# Fitting a minibinder to a Sphingomonas hydrolase

The surface we were covering was a largely hydrophobic stretch of β-sheet, flanked by helices, on an alpha/beta hydrolase from Sphingomonas, possibly just one domain of it. Our 63-residue binder laid a strand along the sheet's edge, with a helix on one side and a loop on the other. Every structure and every conclusion about binding here came from computational prediction, not measurement.

Target: MGMLALIAGLTGIWVVGSAMTGATNASVEPAPAPATEIRLTTSDQVEIAASYWKADDSTAPAILLLHGNGGNRRDMLDMATWLAGEGYSVLSIDMRGHGQSSPQSKSFGYLEARDAHAALAWLRQQHPASKLGAIGFSLGGAASVLGVTTRK

Starting binder: FKFGKNTKVQIYEKDDDDDDEDDLSYILQLKKGYEGLTEEEFLERIKEAFNNSDFFFIFIQKI

In silico complex, binder last:
């Protein structure tokens, strides 16, 4: 009786822990024109869904937008359209385990750093003459971007 | 997303002395934190960040 209660309690802790770290994928409505929908692939073969606003000026700066934990690229739509209207190129991604990107458990920045890195690499390829920046929301999104940078 | 008095913004910029030209491997330094920026003020901070550095990261959170 005590052993069964302990096992049930430990199982409950594992279930709750898994639910808090579990994927939160969802359908995401495509961004309206002039945005285009793209997919990119991380170094560890995770498929990333993204919406892309291309500036008319080929030297305009480009900005990566990173949603917060539990969100997706739709959360960034208002900021993306606003920045695009200011003349920036913008890429807004669904990080792994969110939106329409590959389902995975969340790692609170460790694996998500690869998503941000792949997105920045993609932007560098599209905009080789442009400066790049990133804007991240909440602890999860910001942690993933900071995780790809290293102190020399 | 809406800016307001409950929004904290932290701006990190690539270090000017960073000579490493490796793609997307940056040393970022926290330059300044702000609370309560308007949208217009936030845009000014973005323009300043691009003027000051080749790469920036802006962290936004509700407080």
């Amino acid at each position: 009786m005590g052993m069964l209660a302990l096992i049930a309690g430990l199982t409950g802790i594992w279930v709750v822990g898994s639910a808090m770290t579990g994927a939160t994928n969802a359908s995401v409505e495509p961004a309206p024109a002039p945005a285009t929908e793209i997919r990119l692939t991380t170094s560890d073969q995770v498929e990333i869904a993204a919406s892309y606003w291309k500036a008319d000026d080929s030297t305009a700066p480009a900005i990566l937008l990173l949603h917060g934990n539990g969100g997706n690229r739709r959360d960034m739509l208002d900021m993306a359209t606003w920045l695009a209207g200011e003349g920036y190129s913008v890429l807004s991604i669904d990080m792994r385990g969110h939106g329409q990107s590959s389902p995975q458990s969340k790692s609170f920045g460790y694996l998500e750093a690869r998503d941000a890195h792949a997105a920045l690499a993609w932007l560098r390829q599209q905009h080789p003459a442009s400066k790049l920046g990133a804007i991240g929301f909440s602890l999860g999104g910001a942690a993933s971007v900071l995780g790809v940078t290293t102190r020399k | 997303f809406k800016f307001g008095k409950n929004t904290k913004v932290q701006i990190y910029e690539k270090d000017d002395d960073d000579d490493d030209e490796d793609d997307l491997s940056y040393i970022l330094q926290l330059k300044k934190g702000y609370e309560g920026l308007t949208e217009e003020e936030f845009l000014e901070r973005i323009k300043e960040a691009f003027n000051n550095s080749d790469f920036f990261f802006i962290f936004i959170q509700k407080i």

Each mutant carried substitutions in the parent, meaning the best binder up to that point.

## 1. p.Tyr26Ser and p.Ile27Gln

We began in the loop, where Tyr26 hydrogen-bonded to the target's Arg124 and Thr150, and Ile27 leaned on its Arg151. This pair was worth a look, because it left predicted binding about where it was. Neither new residue held a lasting contact, suggesting that those interactions were dispensable here. We kept the parent.

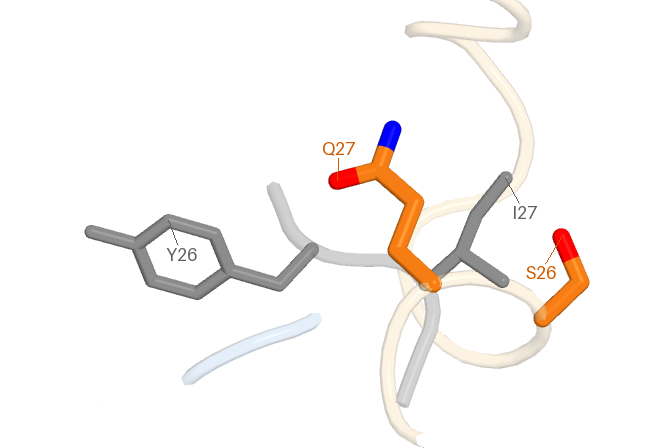
The p.Tyr26Ser and p.Ile27Gln sites, old binder overlaid on the new pose, with old side chains gray, new ones orange and no target residues (otherwise blue) near enough to draw. Here and below, any dashes link polar atoms that lie close in one sampled model; the text follows the consensus of the predictions, so the two can differ.

## 2. p.Phe57Leu

On the pairing strand, Phe57 touched the target's Ala134, Gly136, Ala142, Val145 and Leu146. The mutant was predicted to associate more readily than the parent. Leu57 settled against target Ser144 and Val145, while binder Tyr26 and Leu28 reached target Val148. A smaller hydrophobic side chain may have let this helix sit more comfortably against the binder. This became the parent.

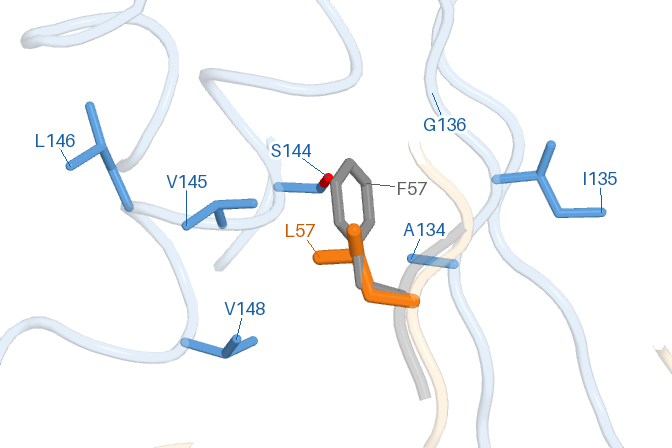
The p.Phe57Leu site with target Ala134, Ser144, Val145 and Val148.

## 3. p.Ser25Asp

Ser25, in the loop, only grazed the target's Val148, Thr150 and Arg151. So here was the deal: modelled binding stayed about the same. Aspartate could in principle pair with that arginine, but it remained just as peripheral, and the parent stood.

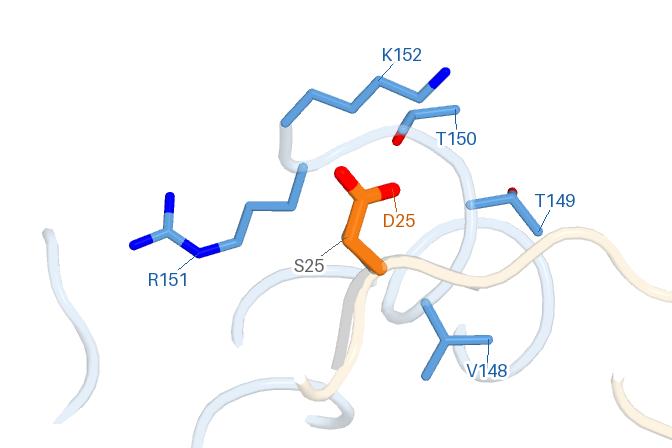
The p.Ser25Asp site with target Val148 through Lys152.

## 4. p.Ser25Asp and p.Phe59Lys

The same loop substitution came with one at strand residue Phe59, which lay over the target's Ser138, Gly141, Ala142 and Val145. The combination deserved a look, because it hardly moved predicted binding. Asp25 stayed marginal, and Lys59 retained target Gly141 and Val145, so lysine's hydrocarbon stem perhaps stood in for the ring. Neither was kept.

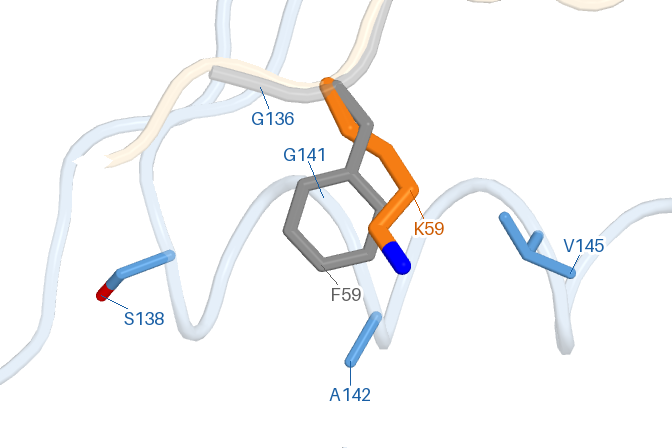
The p.Phe59Lys site with target Ser138, Gly141, Ala142 and Val145.

## 5. p.Phe3Glu and p.Phe42Met

Near the binder's N-terminus, Phe3 touched target Met79, while Phe42, in the helix, met target Met79, Trp82 and Ile135. This mutant was expected to associate about as readily as the parent. Glu3 let go of the target and Met42 held only its Trp82, so neither ring seemed essential. The parent stayed.

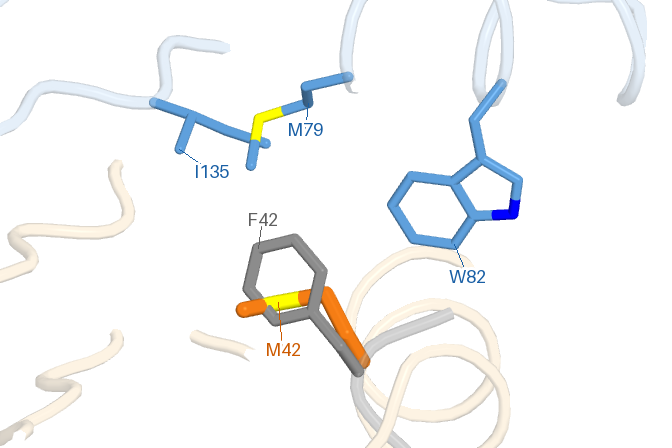
The p.Phe42Met site with target Met79, Trp82 and Ile135.

## 6. p.Leu57Lys

Back on the strand, Leu57 rested against the target's Ser144 and Val145. Here was the deal with lysine: predicted binding was far worse. Lys57 hydrogen-bonded to the backbone of target Ser144 and touched Val148, but binder Tyr26 lost its hold on that valine. One hydrogen bond probably could not pay for a charge in such hydrophobic surroundings. Leucine remained.

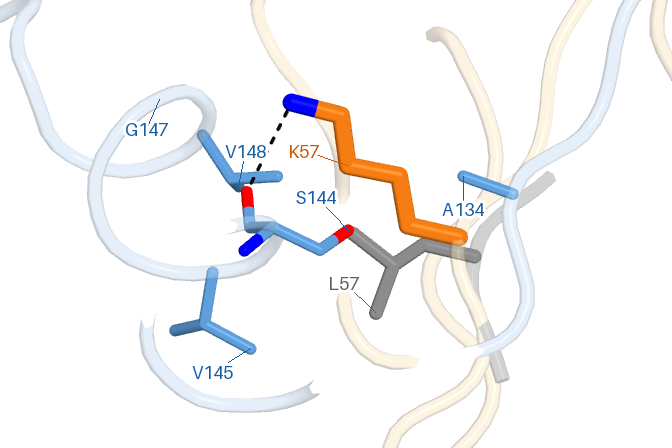
The p.Leu57Lys site with target Ser144, Val145 and Val148.

## 7. p.Ile58Val

Ile58 paired its backbone with the target's Ala134 and Gly136, and its side chain met Ile135 between them. This substitution merited attention, because computed binding scarcely changed. Valine, also β-branched and at home in strands, preserved all those interactions, so the extra carbon apparently mattered little. We stayed with the parent.

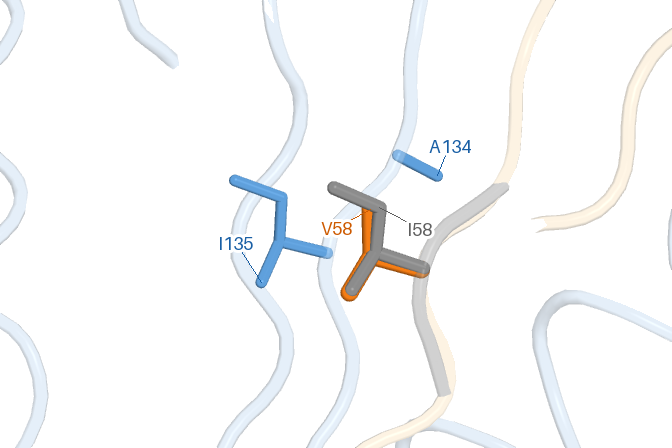
The p.Ile58Val site with target Ala134 and Ile135.

## 8. p.Asp20Trp and p.Phe50Tyr

Loop residue Asp20 formed a salt bridge with target Arg151. In the helix, Phe50 nestled among the target's Pro61, Ile63, Tyr88 and Lys131 through Gly133. The modelled mutant associated about as readily as the parent. Trp20 lay against the arginine, perhaps replacing the salt bridge with surface contact. Tyr50 kept target Pro61, Tyr88 and Lys131, including a backbone hydrogen bond to the lysine. Neither went forward.

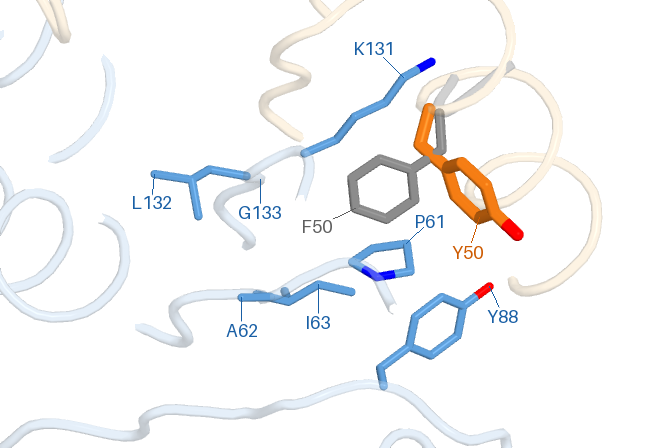
The p.Phe50Tyr site with target Pro61, Ile63, Tyr88 and Lys131.

## 9. p.Leu28Met and p.Phe56Tyr

Leu28, on another binder strand, touched target Val148 and Thr149. Phe56 met target Ile63 and Gly133 while pairing with the backbone of Leu132 and Ala134. The deal this time was much weaker predicted binding. Met28 kept leucine's partners, and Tyr56 kept the pairing but lost target Ile63. A hydroxyl may have suited that nonpolar spot poorly, though neither substitution was tested alone. Both were dropped.

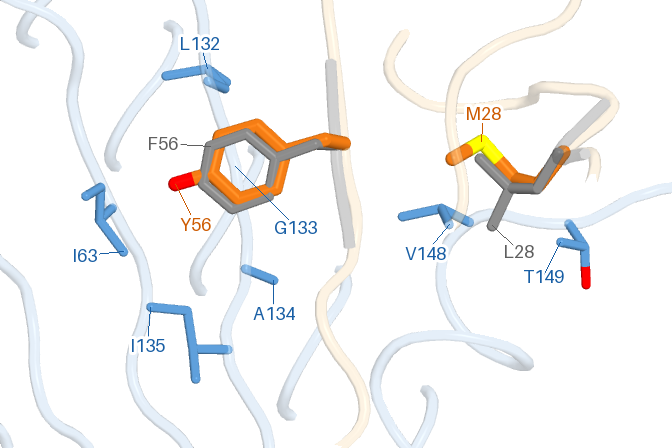
The p.Phe56Tyr and p.Leu28Met sites with target Ile63, Gly133, Val148 and Thr149.

## 10. p.Ile60Phe

Further along the pairing strand, Ile60 contacted the target's Ile135 and Phe137, with backbone hydrogen bonds to its Gly136 and Ser138. Phenylalanine was worth a look, because it impaired predicted binding. The contacts were unchanged and offered no explanation; possibly a compact, β-branched residue fitted better. Isoleucine stayed.

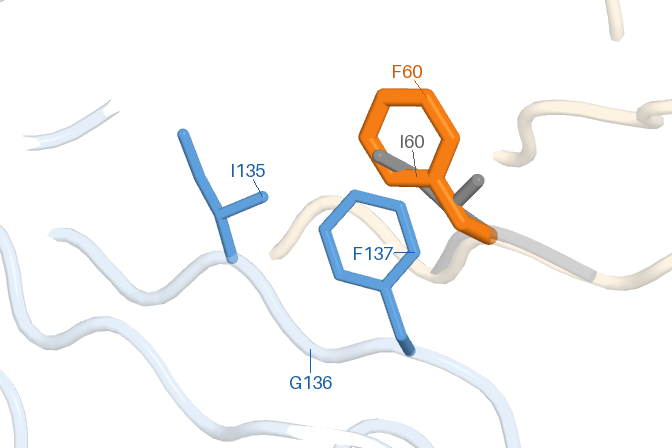
The p.Ile60Phe site with target Ile135, Gly136 and Phe137.

## 11. p.Phe42Leu and p.Phe55Trp

Helix residue Phe42 touched target Met79, Trp82 and Ile135, while strand residue Phe55 sat among target Leu120, Leu132, Gly133 and Val148. The mutant was predicted to associate far less readily than the parent. Leu42 held only Trp82, Trp55 lost Gly133, and binder Phe56 lost its backbone bond to target Leu132. Since Met42 had shed the same contacts harmlessly, the bulky indole was the likelier, though unproven, cause. We kept neither.

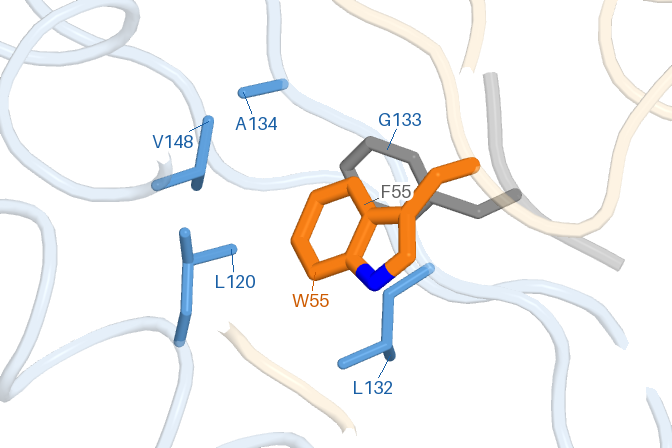
The p.Phe55Trp site with target Leu120, Leu132, Gly133 and Val148.

## 12. p.Phe55Tyr and p.Phe59Leu

These substitutions replaced the ring in that same pocket and the ring over target Ser138, Gly141, Ala142 and Val145. So here was the deal: modelled binding was worse. Tyr55 retained its neighbors, and Leu59 kept target Gly141 and Val145, as the tolerated lysine had. That cast suspicion on a hydroxyl in a hydrophobic pocket, without isolating it. The parent stood.

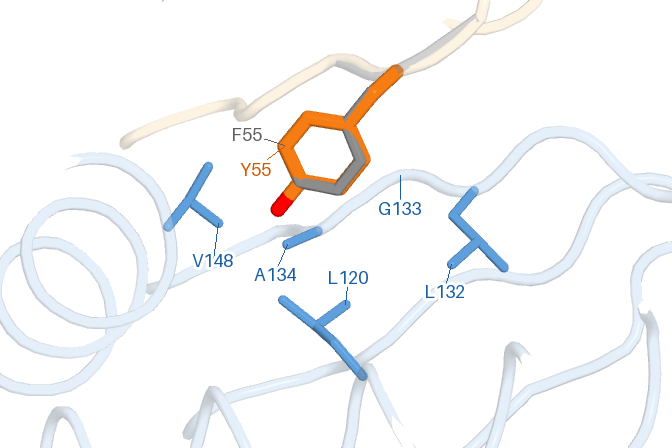
The p.Phe55Tyr site with target Leu120, Leu132, Gly133 and Val148.

## 13. p.Leu43Glu and p.Phe59Trp

Leu43, in the helix, lay against the target's Trp82 and Glu86, and Phe59 covered the patch around its Gly141. This pair repaid a look, because predicted binding held roughly steady. Glu43 kept both partners despite bringing like charges together, while Trp59 hydrogen-bonded to the backbone of target Ser138. Either both sites were forgiving or the effects cancelled. Neither was adopted.

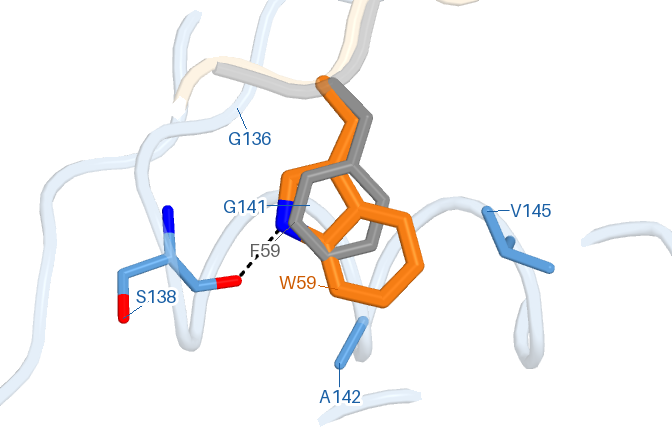
The p.Phe59Trp site with target Ser138, Gly141, Ala142 and Val145.

## 14. p.Phe55Leu

Now Phe55 was changed alone, in its pocket of target Leu120, Leu132, Gly133 and Val148. The mutant was expected to associate less readily than the parent. Leu55 no longer reached Leu120 or Gly133. Together with the tryptophan and tyrosine mutants, this suggested a pocket sized for a plain phenyl ring, which we retained.

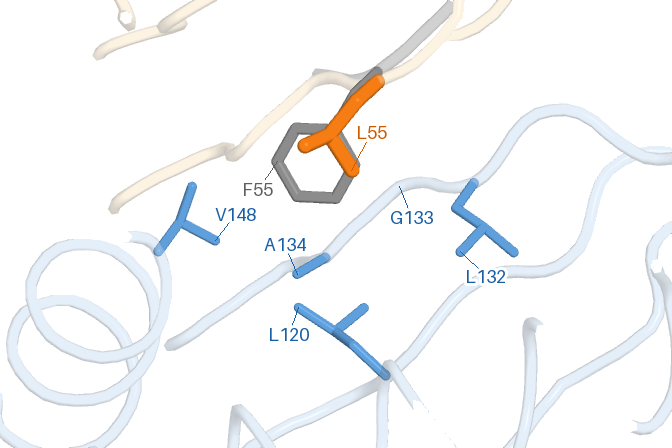
The p.Phe55Leu site with target Leu120, Leu132, Gly133 and Val148.

## 15. p.Ser25Asp and p.Ser53Thr

Both serines sat in loops, Ser25 brushing target Val148, Thr150 and Arg151, and Ser53 skimming target Lys131. The deal with this pair was stronger predicted binding. Asp25 now rested against Arg151, a plausible partner for an acid, while Thr53 remained at the fringe. Aspartate alone had made no clear difference, so threonine or the combination probably mattered, though the contacts did not settle how. This became the parent.

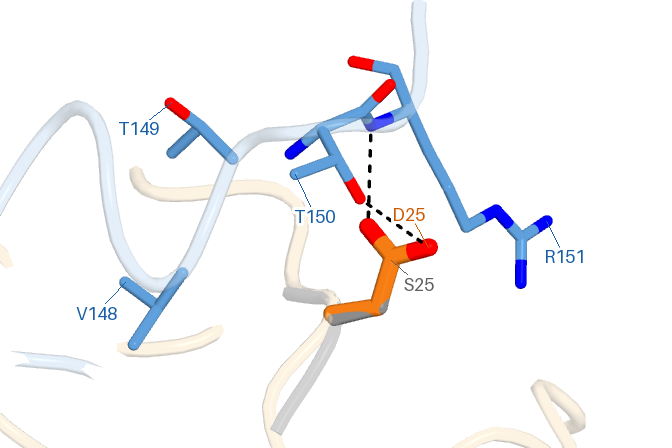
The p.Ser25Asp site with target Val148 through Arg151.

## 16. p.Leu24Asn

Loop residue Leu24 lay along a target helix, against His117, Leu120 and Ala121. Asparagine was worth examining, because it weakened computed binding. Asn24 left that helix for target Arg151, and binder Tyr26 came away from target Val148. Leu24 had slipped without penalty in the first mutant, so the cost may have come from this wider loop rearrangement. Leucine stayed.

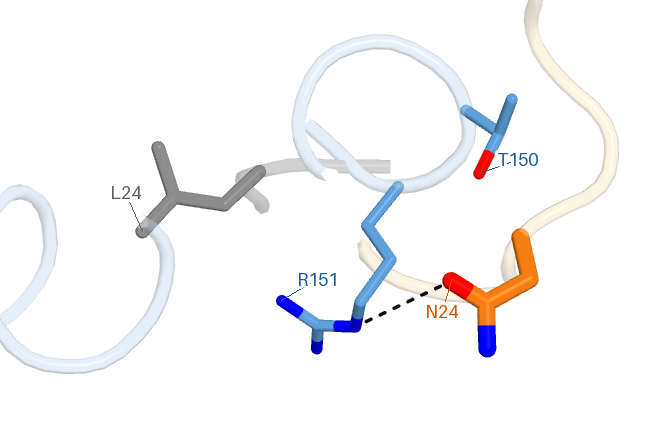
The p.Leu24Asn site with target Thr150 and Arg151, the old binder overlaid on the new pose.

## 17. p.Glu39Thr

Glu39, in the helix, made only glancing contact with target Trp82. The mutant was predicted to associate about as readily as the parent. Thr39 settled against the tryptophan as binder Phe42 lost it, perhaps an even trade. We kept the parent.

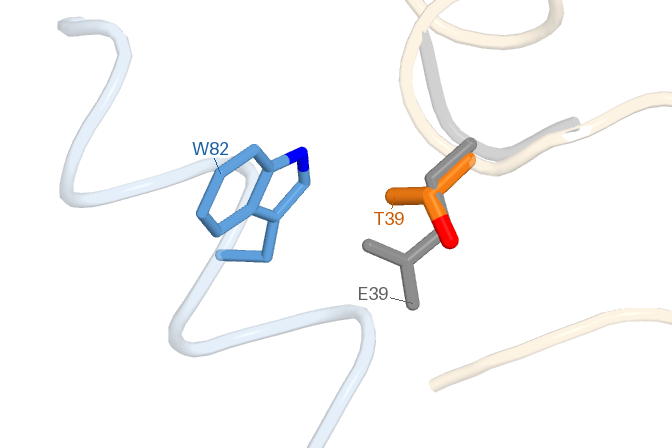
The p.Glu39Thr site with target Trp82.

## What the predictions favored

The best design came from mutant 15 and carried p.Ser25Asp, p.Ser53Thr and p.Phe57Leu. It was predicted to bind better than the starting binder, through a confidently modelled interface.

Final binder: FKFGKNTKVQIYEKDDDDDDEDDLDYILQLKKGYEGLTEEEFLERIKEAFNNTDFFLIFIQKI

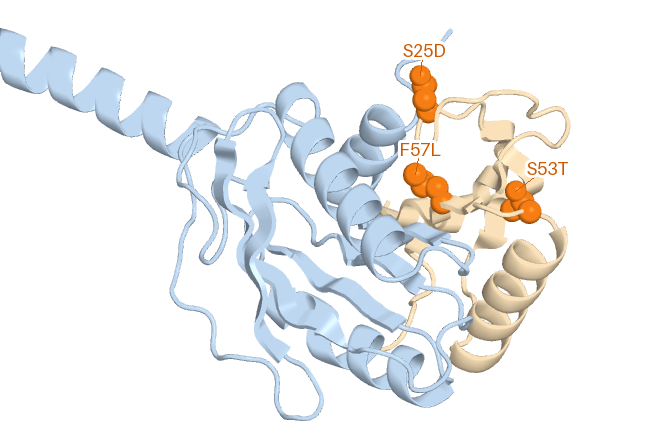
The whole final complex, target pale blue and binder pale orange, with the side chains of p.Ser25Asp, p.Ser53Thr and p.Phe57Leu as orange spheres.

Above all, the predictions favored a hydrophobic binder strand, residues 55 to 60, paired with the target's backbone from Leu132 to Ser138. They preferred phenylalanine at 55, leucine at 57 and isoleucine over phenylalanine at 60, with either isoleucine or valine at 58. Phe56 and Leu28 looked safest left alone, although they were only changed together.

Around that strand, the models favored leucine at binder position 24, facing target Leu120, and the Asp25 and Thr53 combination. The binder's helix covered target Trp82 and Tyr88 and tolerated more variety, as did position 59. What the predictions argued against was a charge at 57, a polar replacement at 24, extra bulk at 60, and a larger, smaller or more polar side chain at 55.